# A nanobody against a 4Fe-4S Mo/W bis-MGD-type domain-containing protein

Our target was a 4Fe-4S Mo/W bis-MGD-type domain-containing protein from Synergistota, possibly just one domain of it: MIEKEFTCVVCPNGCSIKVGYEEGTPPKLISAEGARCPRGKSWAKQEIENPMRTFSSSVIVSGGDFLEASVRLTKPIPLAKIFEVMAEIKKIRLAAPLAIGDVVLANPAGTETEVIVTRNVPVKRQAL

Our starting binder was a nanobody of 123 residues: QVQLQESGGGLVQAGSSLRLACAATGSIRGLSTMGWYRQAPGKQRGMVAIIEIIGRTRYADSVKGRFTISRDNAKNTVYLQMNSLKPEDTATYYCHAERRRYRGGYIVRDDYWGQGTQVTVSS

This is the structural model for those sequences.
């Protein structure tokens, strides 16, 4: 049995949680101590057995006021899928215009998430 | 809003090739997926081929190896190259486009359809 200590990030209390777990594929939670509420215990189980992450990135845009548009995931994805999803995002090439909330890729790497634009990119205007 | 214009259908003999094109015009921002569906008389409309903005494709089993979908994102145009045509490929072929937007925590989907182009394959 392996022991590890987390600072819970579910709420501002920041509880210190000591976990005992068994290695495996996936690891299995055996014990969790120090959580002040059930959400902290559930969070620790998720962090041990199937850690989830989100991130922001950017994509290349042609014909716009900006050369790139910021993007993010709508939902966290398994940590093991991060680099595969990033690789798919880096293939994206878009033409302006773009608006906040536009979905540019769904279910990247088989994950249940969407990649959405988080910045408006209008068509580049010619000077008059 | 979005208009889809198909072209390239016709009457051909079995074993022949055809190339369909579908151009999207109007409010084309956010079209994430385009594709082709077909409907024979008395049958439901079925997926033939789908292509995503990044070029990832999917095909119906009945057309794999014979049909190739491609997309020109700069022109918002999708193409279907149909080789080794068979009588069972006879159908009306419809262009489809999907717009997906994330609003208020939900995915809003809009589907757009062309008027269809007839493909007839004689034996």
């Amino acid at each position: 049995m392996i022991e590890k200590e987390f600072t819970c990030v579910v709420c501002p209390n920041g509880c210190s949680i000591k976990v005992g777990y068994e290695e495996g594929t996936p690891p299995k939670l055996i014990s969790a101590e120090g959580a002040r509420c059930p959400r902290g215990k559930s969070w620790a189980k998720q962090e041990i057995e199937n850690p989830m992450r989100t991130f922001s990135s950017s994509v290349i845009v042609s014909g716009g006021d900006f050369l790139e548009a910021s993007v993010r995931l709508t939902k966290p994805i398994p940590l093991a899928k991060i680099f595969e999803v990033m690789a798919e995002i880096k293939k994206i090439r878009l033409a302006a215009p773009l608006a906040i909330g536009d979905v540019v890729l769904a279910n990247p790497a088989g994950t249940e998430t969407e990649v959405i634009v988080t910045r408006n990119v209008p068509v580049k205007r010619q000077a008059l | 809003q979005v208009q889809l214009q198909e072209s390239g259908g016709g009457l051909v003999q079995a074993g022949s090739s055809l190339r369909l094109a579908c151009a999207a015009t109007g409010s084309i921002r956010g079209l994430s997926t385009m594709g082709w569906y077909r409907q024979a008389p008395g049958k439901q409309r079925g997926m033939v081929a789908i292509i995503e903005i990044i070029g990832r494709t999917r095909y119906a089993d009945s057309v794999k190896g014979r049909f190739t979908i491609s997309r020109d994102n700069a022109k918002n145009t999708v193409y279907l190259q149909m080789n080794s045509l068979k009588p069972e490929d006879t159908a009306t072929y419809y262009c489809h486009a999907e717009r997906r937007r994330y609003r208020g925590g939900y995915i809003v989907r809009d589907d757009y359809w062309g008027q269809g182009t007839q493909v007839t394959v004689s034996s």

The site centred on target residues 92 to 109, a run of loop and strand, flanked by helical Glu88 and Lys91 and by Thr74, Glu114 and Ile116. All three nanobody CDR loops reached it. Numbering is sequential along each chain, with no antibody scheme.

Every structure and effect here was computed, with outcomes read from the predicted interface, and nothing was measured. Each variant was compared with its parent, the best design up to that point.

## CDR1 and the surface around target Asp102

We began with p.Arg29Thr/p.Gly104Asp. Binder Arg29 lay against target Pro97, Leu98, Ala99 and Asp102, forming a salt bridge with the last, while Gly104 in CDR3 had no steady partner. Predicted binding was essentially unchanged, and the parent stayed. Thr29 kept only target Pro97, and Asp104 found no partner, suggesting that this salt bridge was dispensable.

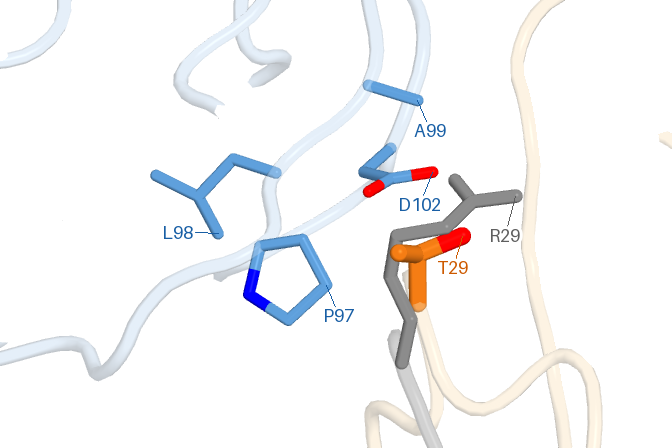
Replacement p.Arg29Thr beside target Pro97, Leu98, Ala99 and Asp102, with the old side chain gray, the new one orange and target residues blue. These views use one predicted model apiece and draw its polar contacts as dashes; the text counts only contacts that most of the models share.

Next came p.Gly30His/p.Asp110Tyr. Binder Gly30 only grazed target Asp102, and Asp110 in CDR3 made no lasting contact. The pair was predicted to boost binding and became the parent. His30 packed against target Leu98, Asp102 and Val104 and hydrogen-bonded to the Val103 backbone, while Tyr110 stayed clear. Binder Arg29 lost its bridge to target Asp102, and binder Arg99 gained one. A side chain filling the space beside glycine plausibly helped, although neither replacement was tested alone.

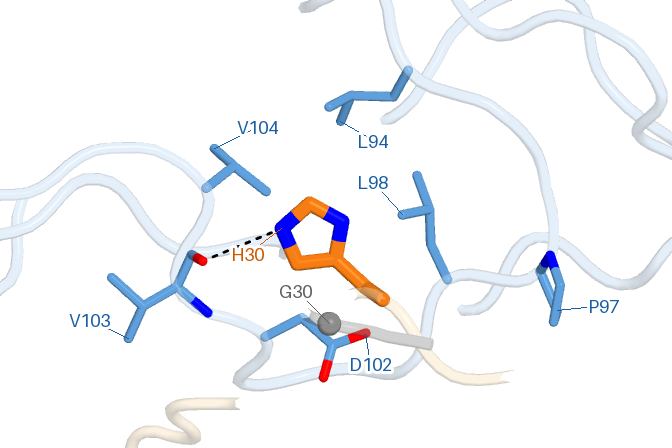
Replacement p.Gly30His with target Leu98, Asp102, Val103 and Val104.

With p.His30Met/p.Arg56His, the variant exchanged that histidine and a CDR2 arginine that hydrogen-bonded to the backbone of target Ala106. No real change in binding was predicted, so the parent remained. Met30 preserved the packing without the hydrogen bond, and His56 had no steady contact. Binder Ser32 picked up a bond to target Val103, perhaps compensating.

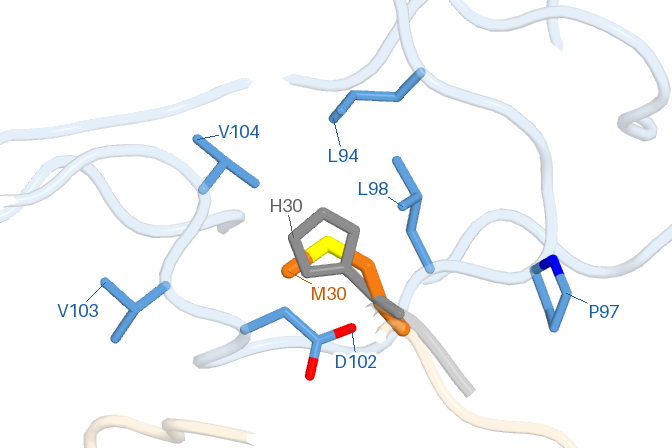
Replacement p.His30Met with target Leu98, Asp102, Val103 and Val104.

## The central strand and its neighbours

Now to CDR3, with p.Arg100Gln/p.Tyr102Gly. Binder Arg100 packed against target Val103 and paired with its backbone. Binder Tyr102 paired with the backbone of target Gly101 and rested on that residue, Thr74 and Ile116. This variant was predicted to diminish binding sharply and was dropped. Both backbone pairings survived, but Gly102 lost all the tyrosine's packing, the likeliest cost.

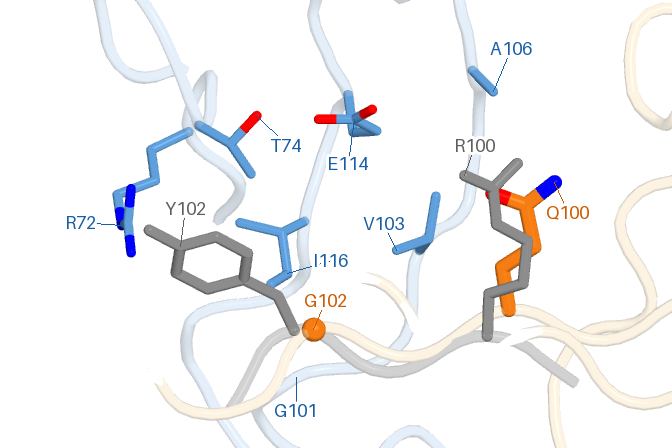
Replacements p.Arg100Gln/p.Tyr102Gly with target Thr74, Gly101, Val103 and Ile116.

In p.Ile53Val/p.Arg103Ile, the outgoing CDR2 isoleucine touched target Leu94, and the CDR3 arginine had no stable partner. The prediction was a boost in binding, making this the new parent. Val53 merely brushed target Arg93, Leu94 and Val104, Ile103 stayed unengaged, and binder Ser32 gained a bond to the target Val103 backbone. These contacts did not clearly explain the gain.

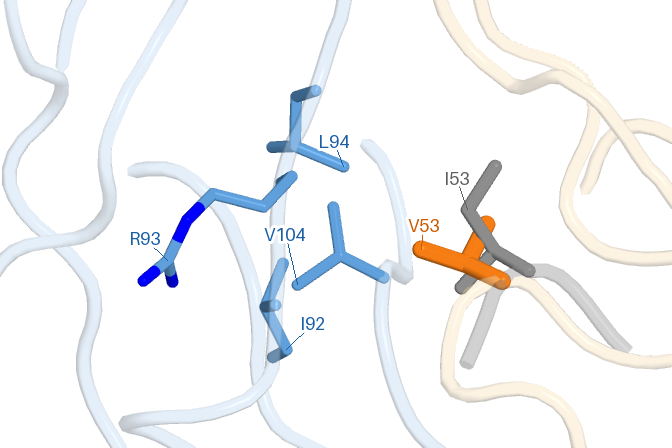
Replacement p.Ile53Val near target Ile92, Arg93, Leu94 and Val104.

Then p.His30Trp/p.Val53Ile enlarged the histidine beside target Leu98, Asp102, Val103 and Val104 and restored isoleucine at the lightly engaged binder position 53. Binding was predicted to hold steady, and the parent was kept. Trp30 extended its packing to target Leu94 but lacked the Val103 hydrogen bond, while Ile53 made only glancing contact. Position 30 apparently had room for a large ring.

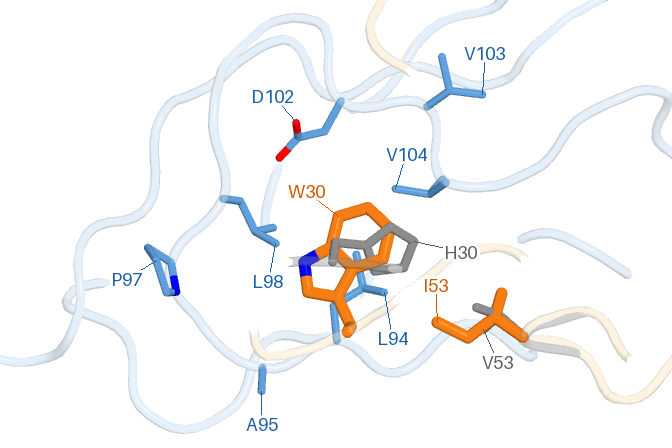
Variant p.His30Trp/p.Val53Ile, with the old binder overlaid on the new pose, near target Leu94, Leu98, Asp102 and Val104.

Consider p.Arg101Met/p.Tyr102Thr. Binder Arg101 bonded to the target Ile100 backbone, packed on Gly101 and Asp102, and formed a salt bridge with the latter. Binder Tyr102 covered target Thr74 and Ile116. Together the replacements were predicted to diminish binding greatly, and were discarded. Met101 only skimmed the target, while Thr102 kept target Gly101 and Ile116 but lost Thr74. Losing the charge, the bulk or both could have been responsible.

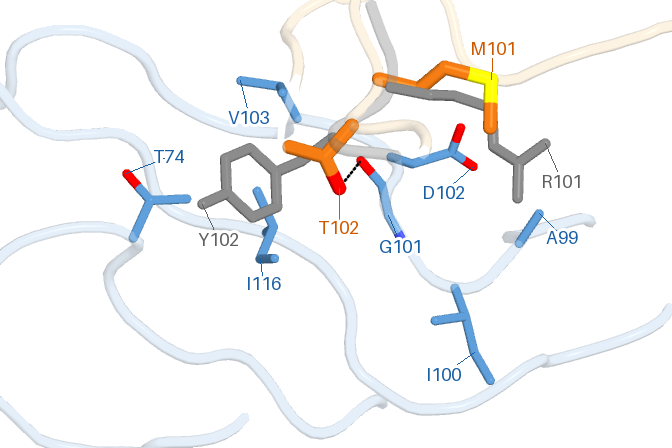
Replacements p.Arg101Met/p.Tyr102Thr with target Thr74, Ile100, Gly101, Asp102 and Ile116.

Variant p.Glu52Trp/p.Arg101Val changed the same arginine, partner of target Ile100 and Asp102, along with a CDR2 glutamate that grazed target Leu105. Predicted binding fell steeply, and the parent stood. The binder could not be placed reliably, so we had no new contacts to read. Valine cannot form a salt bridge, and tryptophan may have crowded the interface.

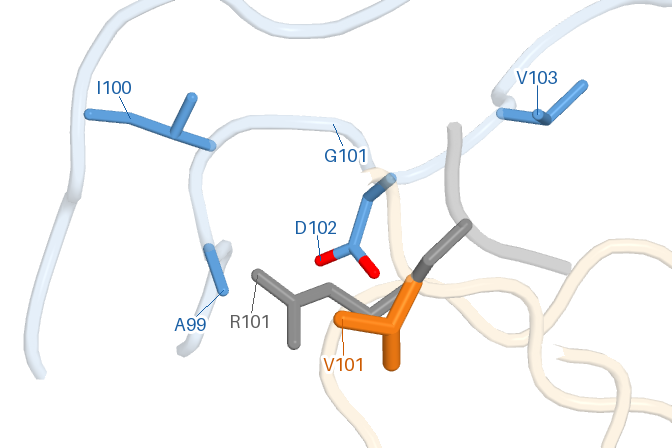
Replacement p.Arg101Val, overlaid on the parent's pose, near target Ile100, Gly101 and Asp102.

## CDR2 and the acidic residues on either side

Variant p.Glu52His/p.Arg56Gln again replaced the glutamate near target Leu105. Binder Arg56, in this parent, bridged to target Glu88 and bonded to the Ala106 backbone. The combination was predicted to diminish binding and was set aside. His52 lightly touched target Val104 and Leu105, and Gln56 scarcely reached Glu88. The lost charge pair may have mattered, since the parent in which His56 was tolerated had lacked that bridge.

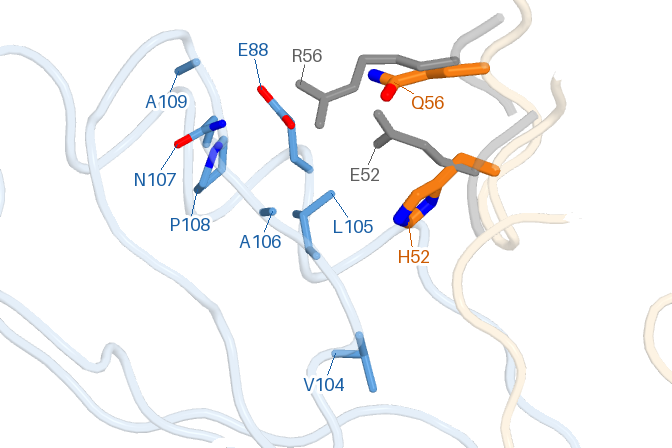
Replacements p.Glu52His/p.Arg56Gln with target Glu88, Val104, Leu105 and Ala106.

Across the site, p.Arg99Ser/p.Tyr102Gln removed an arginine bridged to target Asp102 and the ring over target Thr74 and Ile116. Diminished binding was predicted, leaving the parent in place. Ser99 had no steady partner. Gln102 retained target Gly101 and Ile116 and hydrogen-bonded to Arg72, but lost Thr74. The new polar bond apparently could not offset the losses.

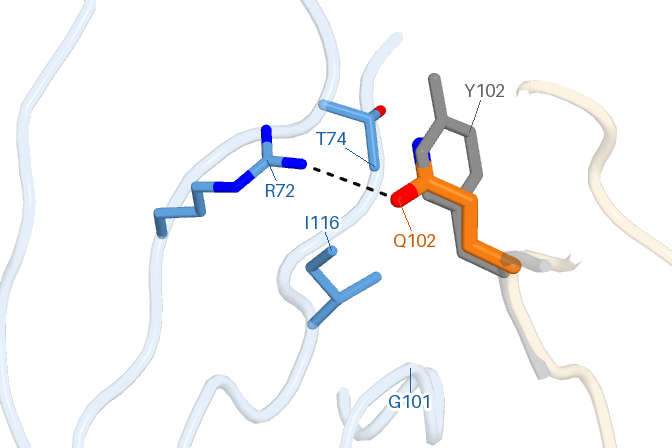
Replacement p.Tyr102Gln with target Arg72, Thr74, Gly101 and Ile116.

For p.Val53Glu/p.Arg99Asn, recall that binder Val53 brushed target Arg93, Leu94 and Val104, while binder Arg99 paired with target Asp102. This variant was predicted to diminish binding severely and went no further. No dependable pose emerged. One possible cause was the cost of bringing a carboxylate against largely hydrophobic neighbours.

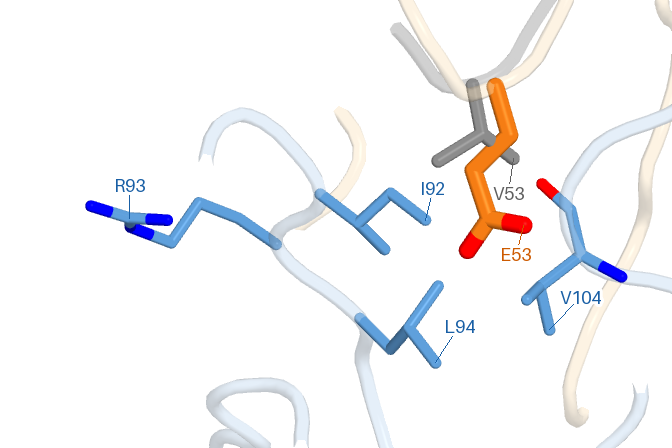
Replacement p.Val53Glu, overlaid on the parent's pose, near target Ile92, Arg93, Leu94 and Val104.

Both replacements in p.Glu52Asp/p.Arg58Lys preserved charge in CDR2. Glu52 grazed target Leu105, and Arg58 had no persistent contact. They were predicted to boost binding and were carried forward. Neither new residue engaged the target any further, but binder Ile54 gained packing on target Glu88 and Lys91. Binder His30 lost its hydrogen bond, and binder Arg101 some packing. Any benefit was probably indirect, perhaps through the seating of the loop.

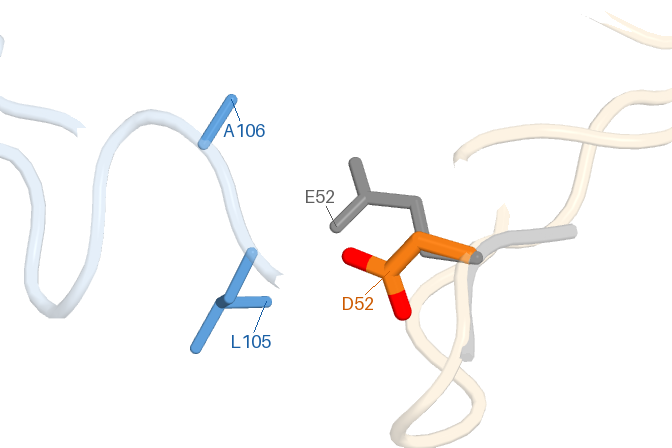
Replacement p.Glu52Asp near target Leu105 and Ala106.

We then reached p.Arg56Asn/p.Tyr102Gly. Binder Arg56 now bonded to the backbones of target Ala106 and Asn107 as well as bridging to Glu88, and binder Tyr102 still covered target Thr74 and Ile116. The pair was predicted to diminish binding and was not kept. Asn56 hardly met target Glu88, and Gly102 retained only its backbone pairing. Both shorter residues probably lacked the reach of their predecessors.

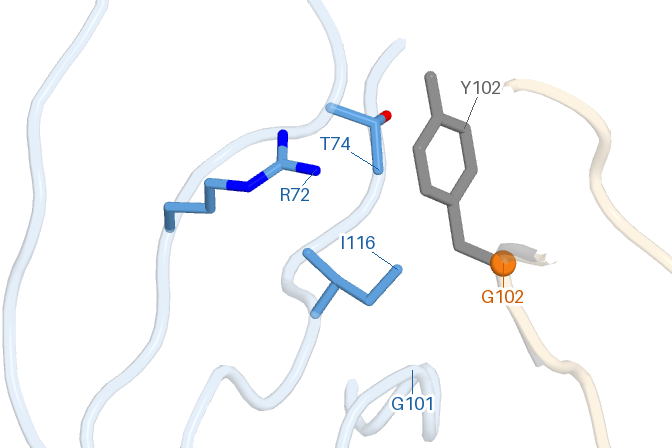
Replacement p.Tyr102Gly with target Arg72, Thr74, Gly101 and Ile116.

With p.His30Phe/p.Arg56Tyr, aromatic residues replaced the histidine on target Leu98, Asp102 and Val104 and the arginine on target Glu88, Ala106 and Asn107. Binding was predicted to diminish markedly, so the parent continued. The pose shifted, with Phe30 meeting target Leu94, Val103 and Val104 and Tyr56 finding no steady partner. Because tryptophan had been tolerated at binder position 30, the lost arginine was the stronger suspect.

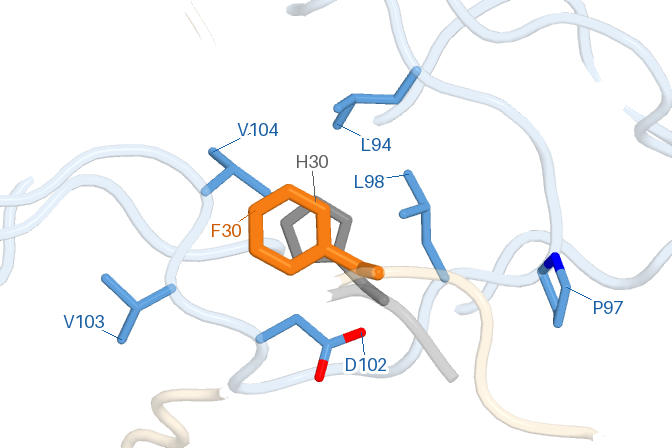
Replacement p.His30Phe with target Leu94, Leu98, Asp102, Val103 and Val104.

## CDR3 and its partners in the other loops

Variant p.His30Met/p.Arg100Tyr replaced the same histidine and an arginine that held target Val103 and now bridged to Glu114. Predicted binding stayed level, and the parent was retained. Met30 kept the histidine's packing and added target Leu94. Tyr100 lost the salt bridge but preserved the packing and backbone pairing with target Val103, suggesting that charge there was optional.

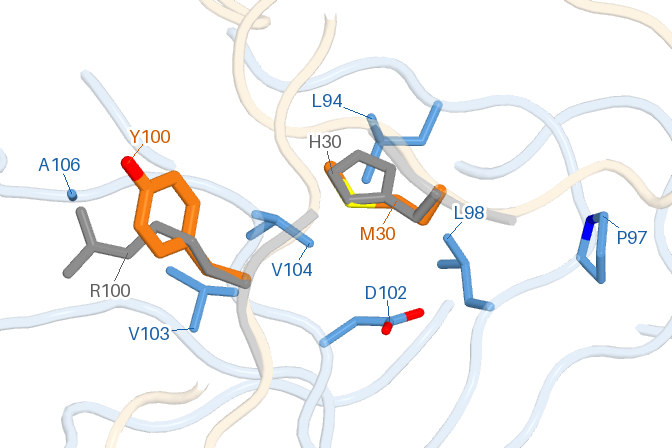
Replacements p.His30Met/p.Arg100Tyr with target Leu94, Leu98, Asp102, Val103 and Val104.

In p.Arg99Asn/p.Tyr102Leu, the outgoing residues were again the partners of target Asp102 and of target Thr74 and Ile116. The predicted effect on binding was negligible, and the parent carried on. Asn99 hydrogen-bonded to target Asp102, while Leu102 packed on target Gly101 and Ile116 and kept the backbone pairing. A sizeable hydrophobic side chain seemed able to stand in for the ring. The tolerance of Asn99 also pointed to Glu53 as the likelier problem in their earlier pairing.

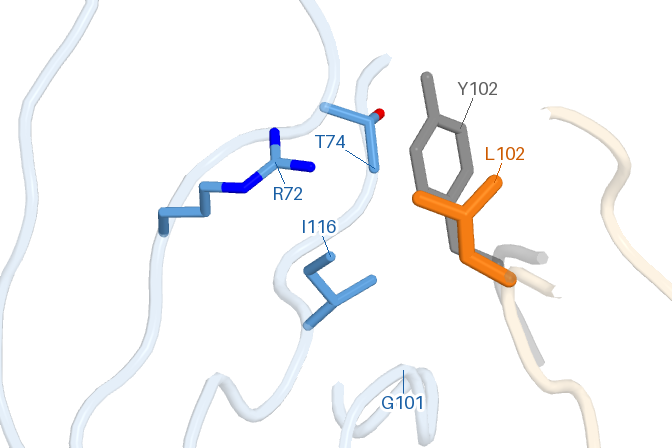
Replacement p.Tyr102Leu with target Arg72, Thr74, Gly101 and Ile116.

Take p.Arg56Gly/p.Tyr102Thr, which altered the arginine on target Glu88, Ala106 and Asn107 and the tyrosine on target Thr74 and Ile116. It was predicted to diminish binding drastically and was rejected. The complex had no trustworthy arrangement, possibly because the grip had loosened in both CDR2 and CDR3.

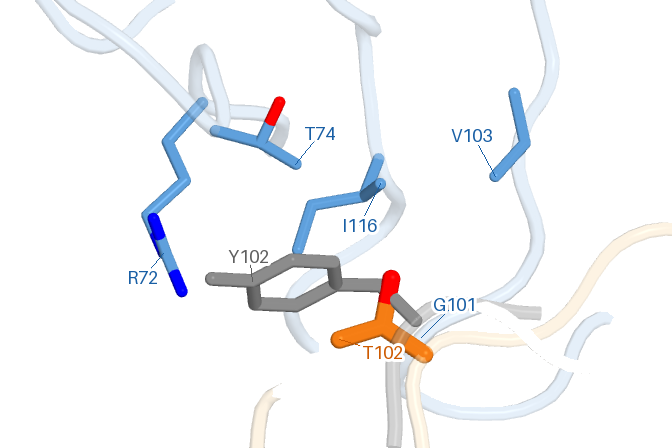
Replacement p.Tyr102Thr, overlaid on the parent's pose, near target Thr74, Gly101 and Ile116.

Variant p.Ile28Leu/p.Tyr102Leu changed a CDR1 isoleucine resting on target Pro97, together with that same tyrosine. Binding was predicted to remain much the same, and so the parent stayed. Leu28 barely reached target Pro97, while Leu102 again packed on target Gly101 and Ile116. As in the other Leu102 variant, binder Arg101 traded its salt bridge with target Asp102 for packing, so that bridge seemed replaceable.

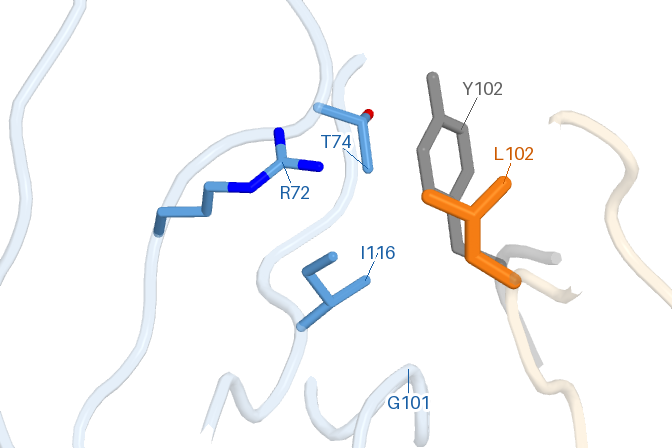
Replacement p.Tyr102Leu with target Arg72, Thr74, Gly101 and Ile116.

## The whole interface

The best design carried p.Gly30His/p.Glu52Asp/p.Ile53Val/p.Arg58Lys/p.Arg103Ile/p.Asp110Tyr: QVQLQESGGGLVQAGSSLRLACAATGSIRHLSTMGWYRQAPGKQRGMVAIIDVIGRTKYADSVKGRFTISRDNAKNTVYLQMNSLKPEDTATYYCHAERRRYIGGYIVRYDYWGQGTQVTVSS

Together, these replacements were predicted to boost binding greatly over the start, although the modelled interface was only moderately confident.

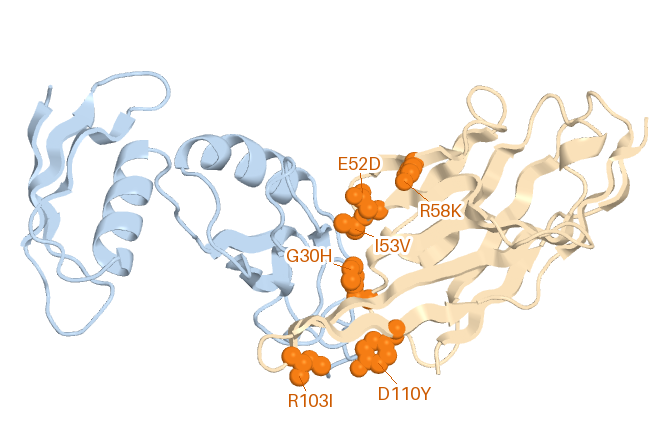
The final complex, with the target pale blue, the binder pale orange and side chains that differ from the start as orange spheres.

So what did this target want? Because replacements came in pairs, our answers are inferences. The predictions favored a CDR3 whose positions 100 and 102 paired with the backbone of target Val103 and Gly101. Binder position 102 did best with a large hydrophobic side chain, tyrosine or leucine, against target Ile116, whereas every variant with glycine, threonine or glutamine there fared worse. Position 101 was safest as arginine, near target Ile100 and Asp102. Position 99 accepted arginine or asparagine facing target Asp102, and position 100 accepted arginine or tyrosine.

In CDR1, the predictions favored a substantial side chain at position 30, such as histidine, methionine or tryptophan, over target Leu98 and Val104. In CDR2, they favored Arg56 reaching target Glu88 and the Ala106 and Asn107 backbone, with hydrophobic residues at 53 and 54 near target Ile92 and a small acidic residue at 52. They argued against a charge at binder position 53, rings at 52, and giving up Arg56 once its salt bridge had formed.